Scientist: What surface of the target does this nanobody cover?

Colleague: It lies across several strands and neighbouring loops of a DUF2147 domain-containing protein from Methylobacteriaceae, where small hydrophobic patches sit among polar and charged side chains. All structures and binding effects here are computed, not measured.

Scientist: I'll number each chain sequentially, without an antibody scheme.

The target is: MRTLILAAALAASAVATADEFWPDYSSGWQFALSESAGPGRERYGVVDAEPTGRAEWRVRVECGVRSTRDGQVLSRAVGTGSSGRGASPGFGGQWDWEGGQKGGSFVVTQYRRAPERLDLPGEFTAPECPQRGTGALSSGD

The starting nanobody, our first parent, is: DVQLQESGGGLVQAGGSLRLSCAASGSVLSILFLGWWRQAPGKEREFVARITPSGFTRLADSVKGRFTISIDSAENTLALQMNRLKPEDTAVYYCFALRRGFYWGQGTQVTVSS

Computed backbone of the complex, before any changes:
Amino acid sequence: MRTLILAAALAASAVATADEFWPDYSSGWQFALSESAGPGRERYGVVDAEPTGRAEWRVRVECGVRSTRDGQVLSRAVGTGSSGRGASPGFGGQWDWEGGQKGGSFVVTQYRRAPERLDLPGEFTAPECPQRGTGALSSGD
Amino acid sequence: DVQLQESGGGLVQAGGSLRLSCAASGSVLSILFLGWWRQAPGKEREFVARITPSGFTRLADSVKGRFTISIDSAENTLALQMNRLKPEDTAVYYCFALRRGFYWGQGTQVTVSS
């Protein structure tokens, strides 16, 4: 009984205000995540979003491996897709790689509207991208 | 943590050019997103441009065709080349960086006189 009530309260709270739980990034937004890919290398994923409507965005996704010494990109995949409200507290999107090959999806699972959005849990599902970790979100708002 | 310092602001006549630079307290190439925002007196801050380490750029519609954003790896700086400046471009320009966190510089004033 208590667990169900608590879960219902969290679900209701997550949907209670659109402004609090869903981004309203009229100028677009970006999200980035990285993880180690061995000595001197990191695997990175970045999402760059432009608005296409209310709470809808066209996204460019870039994932790859780069040198942490000089930032040289050693491998890269680029795709385009869309983003919107997520299935749970947060938001996400999906993309295909250039050339039309199936890409993946991303999700930022916990966020709230704030000037700084640091250490947000995030993940990508494509092997070219970082798997999971904490990232950062930037926005104009 | 990342510290950012802007330079290159100043007074310029309409139609003129300025080049802003932003230095970071580490390699700019270690930063996943770099960019510029601006804020005019009494207005909300406004996105100007952003860039990824691989060189993908995005600019606000109001500056497309006039501004160019780039990473100068030799100087270890983010640059904003501003051409055909208008009085409407008058603002304090802030560099920002996204790595493990979101960081702002102190700002540099750009004033465009008619």

What happens on changing its glycine 101 to valine, in CDR3?

Colleague: Gly101 only grazes the target's Leu118 and Ala136. The swap is predicted to impair binding. The variant has no reliable pose, so the cause is uncertain, though a branched side chain may suit this loop poorly.

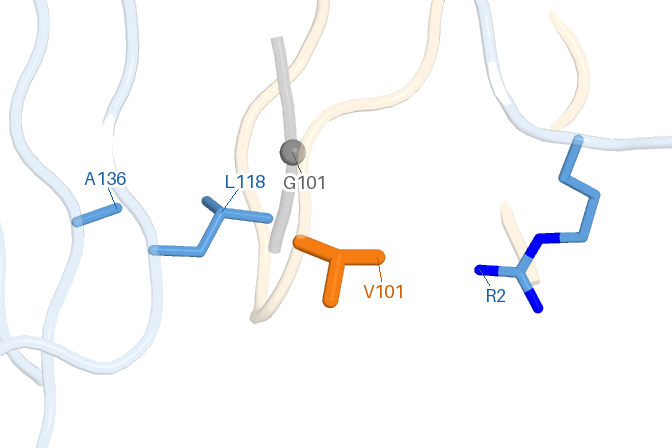
Glycine 101 to valine near target Leu118 and Ala136, with the old side chain gray, the new one orange and target residues blue. Throughout, dashed lines are the polar contacts of just the one model drawn; the text follows the consensus of the predictions, so the two can differ.

Scientist: What about proline 53 to leucine, phenylalanine 56 to valine and arginine 100 to asparagine?

Colleague: In CDR2, Pro53 rests on target Arg66 and Phe56 on target Arg60, while CDR3's Arg100 skims Leu118, Asp119 and Ala136. Together the swaps are predicted to impair binding. No trustworthy pose emerges, and none can be blamed individually.

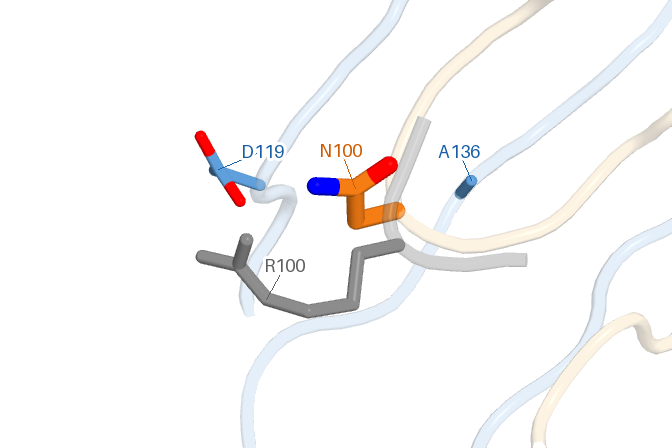
Arginine 100 to asparagine, overlaid on the parent's pose, with target Asp119 and Ala136.

Scientist: And serine 30 to leucine, arginine 50 to tyrosine and phenylalanine 96 to tyrosine?

Colleague: Ser30, in CDR1, makes a backbone hydrogen bond to target Arg66. Arg50, in CDR2, lies against Gln30 and forms a salt bridge with Asp48. Phe96, in CDR3, just reaches Gln30 and Ser138. This variant is predicted to improve binding greatly and becomes the parent.

Leu30 keeps the backbone bond and adds packing against target Thr68 and Asp70. Tyr50 rests against Asp48 and hydrogen-bonds to it, while Tyr96 bonds to Gln30 and leans on Ser138. Tyrosine probably suits these polar spots by offering both a packing ring and a hydroxyl, but this variant alone cannot divide the credit.

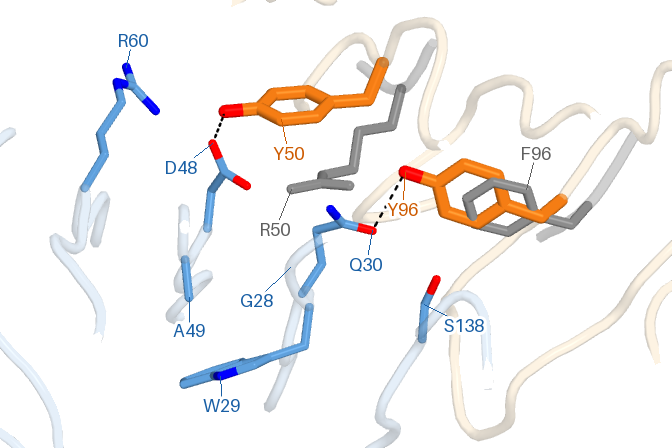
Arginine 50 to tyrosine and phenylalanine 96 to tyrosine, with target Gln30, Asp48 and Ser138.

Scientist: From that parent, how do leucine 32 to isoleucine, tyrosine 50 to aspartate and phenylalanine 102 to valine fare?

Colleague: CDR1's Leu32 sits against target Ala32, Tyr44 and Arg66, Tyr50 holds Asp48, and CDR3's Phe102 covers Leu137 and Ser138. The combination is predicted to impair binding severely, leaving no dependable pose. Aspartate could repel Asp48 and valine offers less packing surface, but either explanation is an inference.

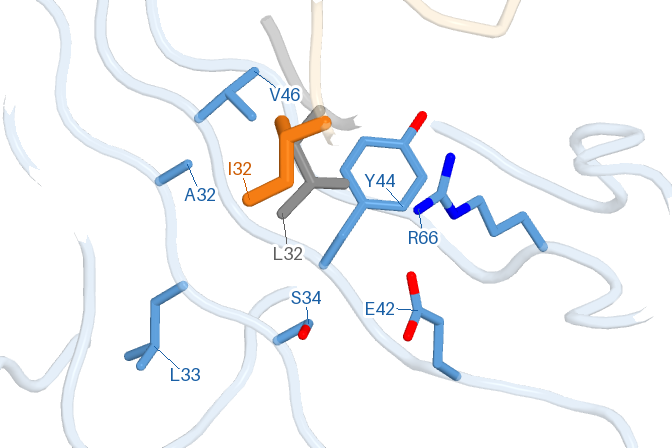
Leucine 32 to isoleucine, overlaid on the parent's pose, with target Ala32, Tyr44 and Arg66.

Scientist: Take serine 54 to isoleucine, arginine 58 to tyrosine and leucine 98 to histidine.

Colleague: In CDR2, Ser54 hydrogen-bonds to target Glu62 and touches Arg76, while Arg58 forms salt bridges with Asp48 and Glu50. CDR3's Leu98 nestles among Gln30, Phe31, Ala32, Ala136 and Ser138. These swaps are predicted to impair binding heavily. The placement is unreliable, but losing a hydroxyl, a positive charge and a hydrophobic anchor could each contribute.

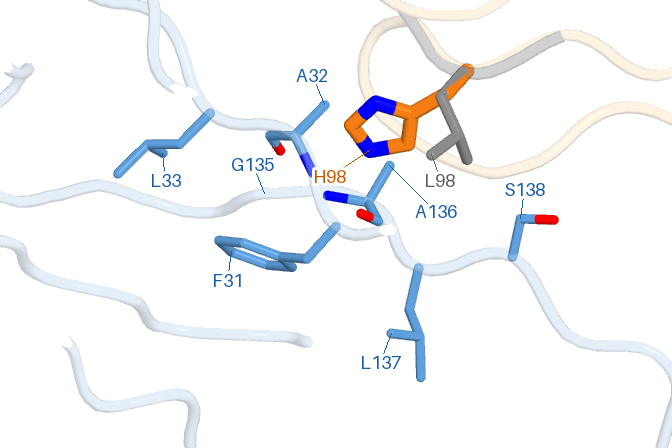
Leucine 98 to histidine, overlaid on the parent's pose, with target Phe31, Ala32 and Ala136.

Scientist: What of leucine 32 to aspartate, threonine 52 to tyrosine and arginine 58 to tyrosine?

Colleague: Leu32 occupies the patch by target Tyr44, CDR2's Thr52 hydrogen-bonds to Glu62, and Arg58 pairs with Asp48 and Glu50. The set is predicted to impair binding sharply, with no credible pose. Putting charge on a partly hydrophobic patch while removing the salt bridges may be costly, and tyrosine may be too bulky at 52.

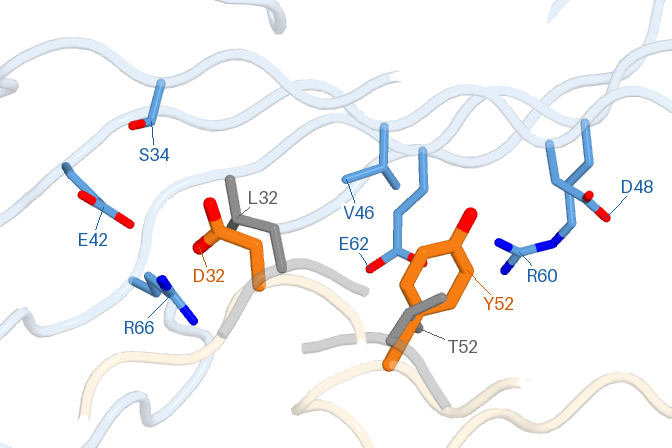
Leucine 32 to aspartate and threonine 52 to tyrosine, overlaid on the parent's pose, with target Val46, Glu62 and Arg66.

Scientist: Suppose we change isoleucine 31, phenylalanine 33 and phenylalanine 56 all to tyrosine.

Colleague: In CDR1, Ile31 brushes target Arg66, and Phe33 lies over Gln30, Val46, Val47 and Asp48. Phe56 rests on Arg60. Binding is predicted to stay about the same, so the parent stands.

Tyr31 gains a backbone hydrogen bond to Arg66, Tyr33 bonds to the backbone of Val47 and Asp48, and Tyr56 stays on Arg60. However, the binder's Leu30 loses Thr68, Trp37 loses its bond to Ser138, and Arg58 loses its bridge to Glu50. The gains and losses may cancel.

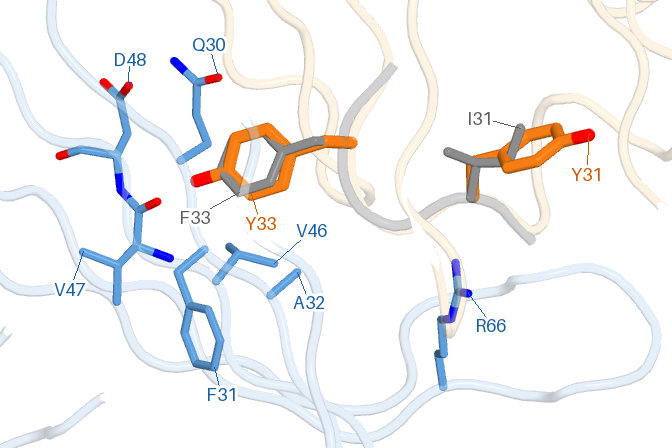
Phenylalanine 33 and isoleucine 31 to tyrosine, with target Val47, Asp48 and Arg66.

Scientist: How about serine 54 to tyrosine, phenylalanine 56 to glutamate and leucine 98 to glutamine?

Colleague: Ser54 bonds to target Glu62, Phe56 contacts Arg60, and Leu98 fills the patch around Phe31 and Ala136. This trio is predicted to impair binding substantially, and no convincing pose is found. As with histidine, a polar residue at 98 may fit poorly, although neither swap is seen alone.

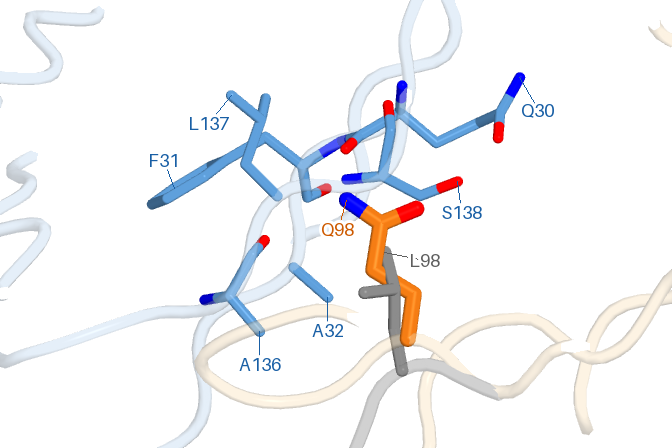
Leucine 98 to glutamine, overlaid on the parent's pose, with target Phe31, Ala32 and Ala136.

Scientist: And leucine 32 to phenylalanine with phenylalanine 56 to valine?

Colleague: Leu32 contacts target Ala32, Tyr44 and Arg66, and Phe56 contacts Arg60. The pair is predicted to improve binding, giving a new parent.

Phe32 keeps all of leucine's partners and also reaches Val46, whereas Val56 hardly meets Arg60. A few contacts elsewhere disappear, including the backbone bond from binder Leu29 to Arg66. The larger ring plausibly fills its patch better, though the two swaps are not separated.

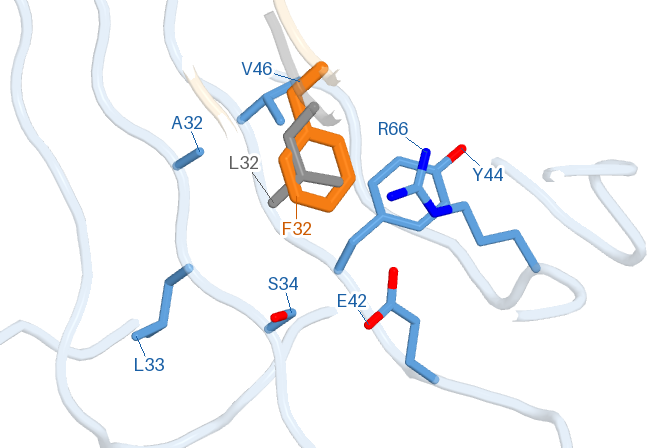
Leucine 32 to phenylalanine, with target Ala32, Tyr44, Val46 and Arg66.

Scientist: What does glycine 101 to arginine do?

Colleague: Gly101 now only skims target Ala136. The swap is predicted to improve binding and is carried forward. Arg101 also makes little contact, but the neighbouring Phe102 gains packing against target Leu118. The benefit may therefore be indirect, through the loop's shape. The contacts don't explain why valine behaves differently in the starting design.

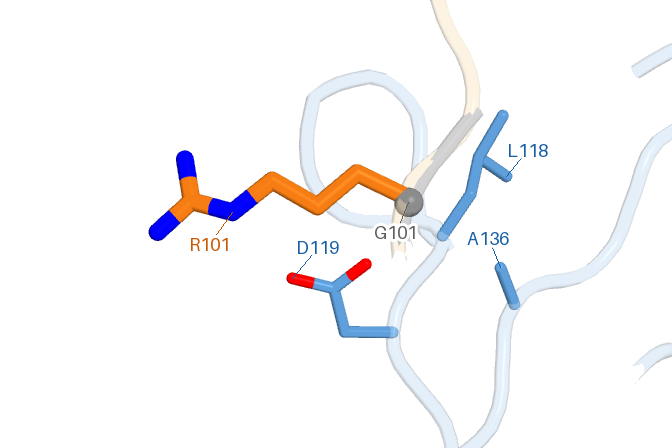
Glycine 101 to arginine, with target Leu118, Asp119 and Ala136.

Scientist: And leucine 30 to asparagine?

Colleague: Leu30 has its backbone bond to target Arg66 and packs against Thr68. Asparagine is predicted to impair binding. The backbone bond survives, but the Thr68 contact goes, as does packing between framework Phe47 and target Ser27. New hydrogen bonds elsewhere apparently don't compensate, suggesting that leucine's nonpolar side chain matters.

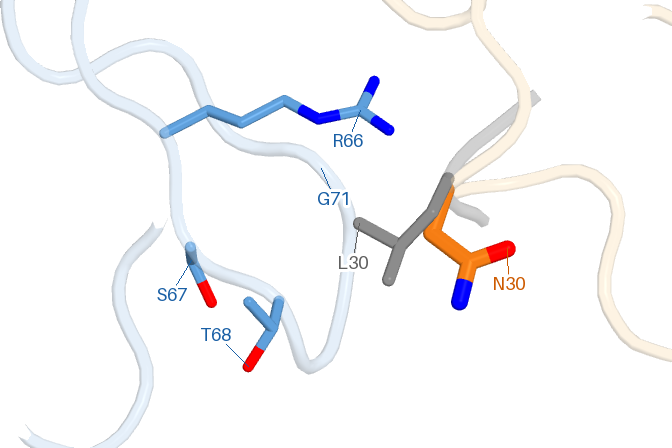
Leucine 30 to asparagine, with target Arg66 and Thr68.

Scientist: Consider tyrosine 50 to arginine, proline 53 to leucine and arginine 99 to tyrosine.

Colleague: Tyr50 packs and bonds with target Asp48, Pro53 now has no stable partner, and CDR3's Arg99 sits near the similarly charged Arg66. The variant is predicted to impair binding greatly. Arg50 forms a salt bridge with Asp48, Leu53 finds no lasting contact, and Tyr99 only brushes Ala32, Glu42, Arg66 and Ala136. Any relief of charge repulsion seems to be outweighed.

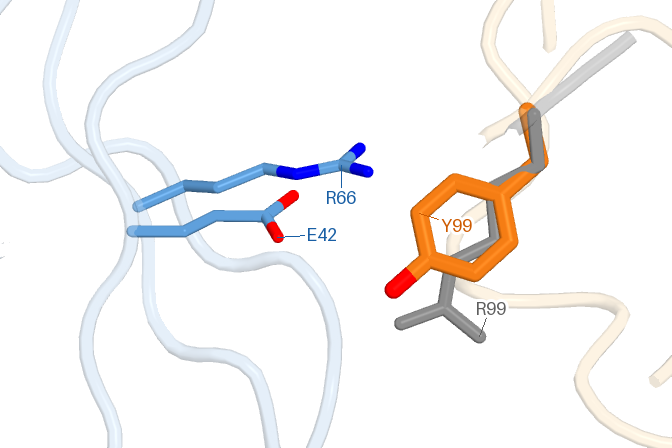
Arginine 99 to tyrosine, with target Glu42 and Arg66.

Scientist: What about tyrosine 50 to arginine alone?

Colleague: That isolates the residue whose ring and hydroxyl engage target Asp48. By itself, the swap is predicted to impair binding severely. Arg50 makes the salt bridge but loses the packing, and the binder's Tyr96 and Arg45 lose contact with Ser138 and Gly140, respectively. Tyrosine's shape seems to seat the binder better than a complementary charge does.

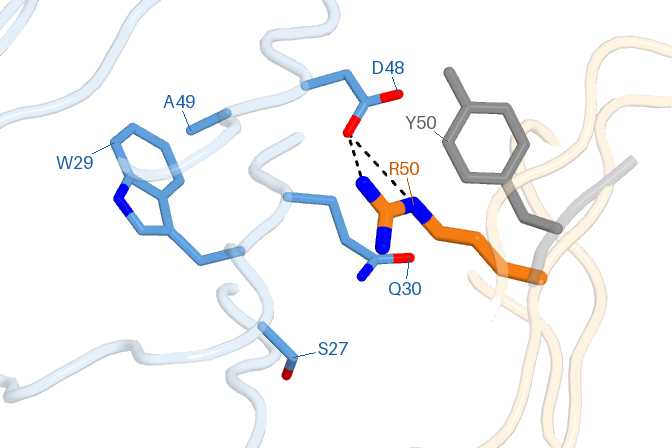
Tyrosine 50 to arginine, with target Gln30 and Asp48.

Scientist: And tyrosine 50 to arginine with tyrosine 96 to phenylalanine?

Colleague: Tyr50 holds target Asp48, while Tyr96 bonds to Gln30 and rests on Ser138. Restoring both starting residues is predicted to impair binding by a wide margin. Arg50 both bridges and packs against Asp48 here, so packing alone cannot explain tyrosine's advantage. Phe96, lacking the hydroxyl, scarcely reaches Gln30. Its share is unclear, since Arg50 alone already carries a large predicted cost.

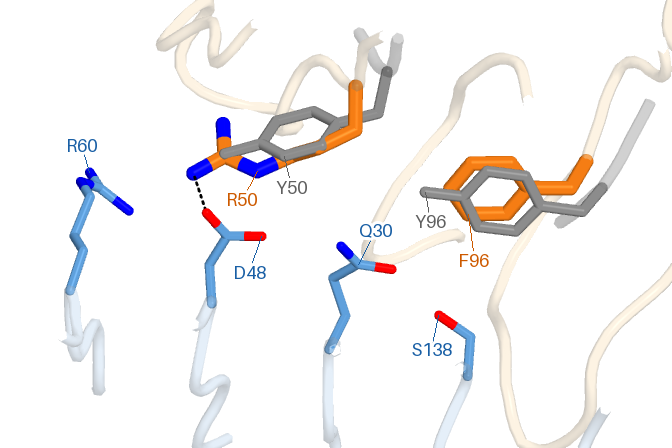
Tyrosine 50 to arginine and tyrosine 96 to phenylalanine, with target Gln30, Asp48 and Ser138.

Scientist: How does arginine 99 to lysine fare?

Colleague: Arg99 lies close to the positive target Arg66. Lysine is predicted to impair binding. Lys99 is no longer near Arg66 and only grazes Ala136, while Phe102 loses Leu118. Arginine may help position CDR3 despite the apparent repulsion.

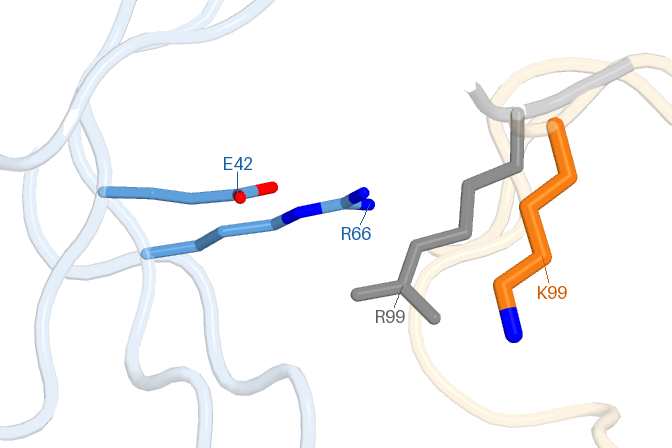
Arginine 99 to lysine, with target Glu42 and Arg66.

Scientist: Which design is best overall?

Colleague: It is the parent carrying Leu30, Phe32, Tyr50, Val56, Tyr96 and Arg101. Its interface is confidently modelled, and it is predicted to bind far better than the start.

Its sequence is: DVQLQESGGGLVQAGGSLRLSCAASGSVLLIFFLGWWRQAPGKEREFVAYITPSGVTRLADSVKGRFTISIDSAENTLALQMNRLKPEDTAVYYCYALRRRFYWGQGTQVTVSS

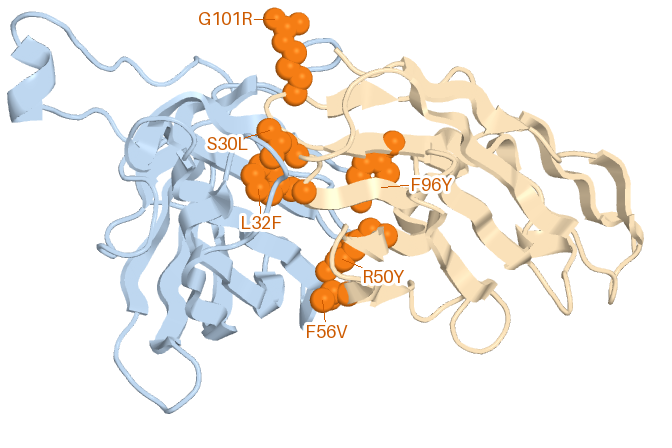
The whole final complex, with the target pale blue, the binder pale orange and side chains differing from the start as orange spheres.

Scientist: So what does this target want from a binder?

Colleague: The predictions favor tyrosine at binder position 50 against target Asp48, leucine at 30 against Thr68, and arginines at 99 and 101, which may shape CDR3. With less direct evidence, they favor Phe32 over target Tyr44 and Val46, an aromatic ring at 33, Tyr96 bonding to Gln30, and Arg58 beside Asp48 and Glu50. Hydrophobic Leu98 and Phe102 complete the interface around target Ala136 and Ser138.

They argue against arginine at 50, asparagine at 30, lysine at 99 and valine at 101. Polar replacements at 32 or 98 and losing Arg58 also look risky, though these appear only in combinations. On this surface, a well-fitting side chain is predicted to matter more than simply matching charges.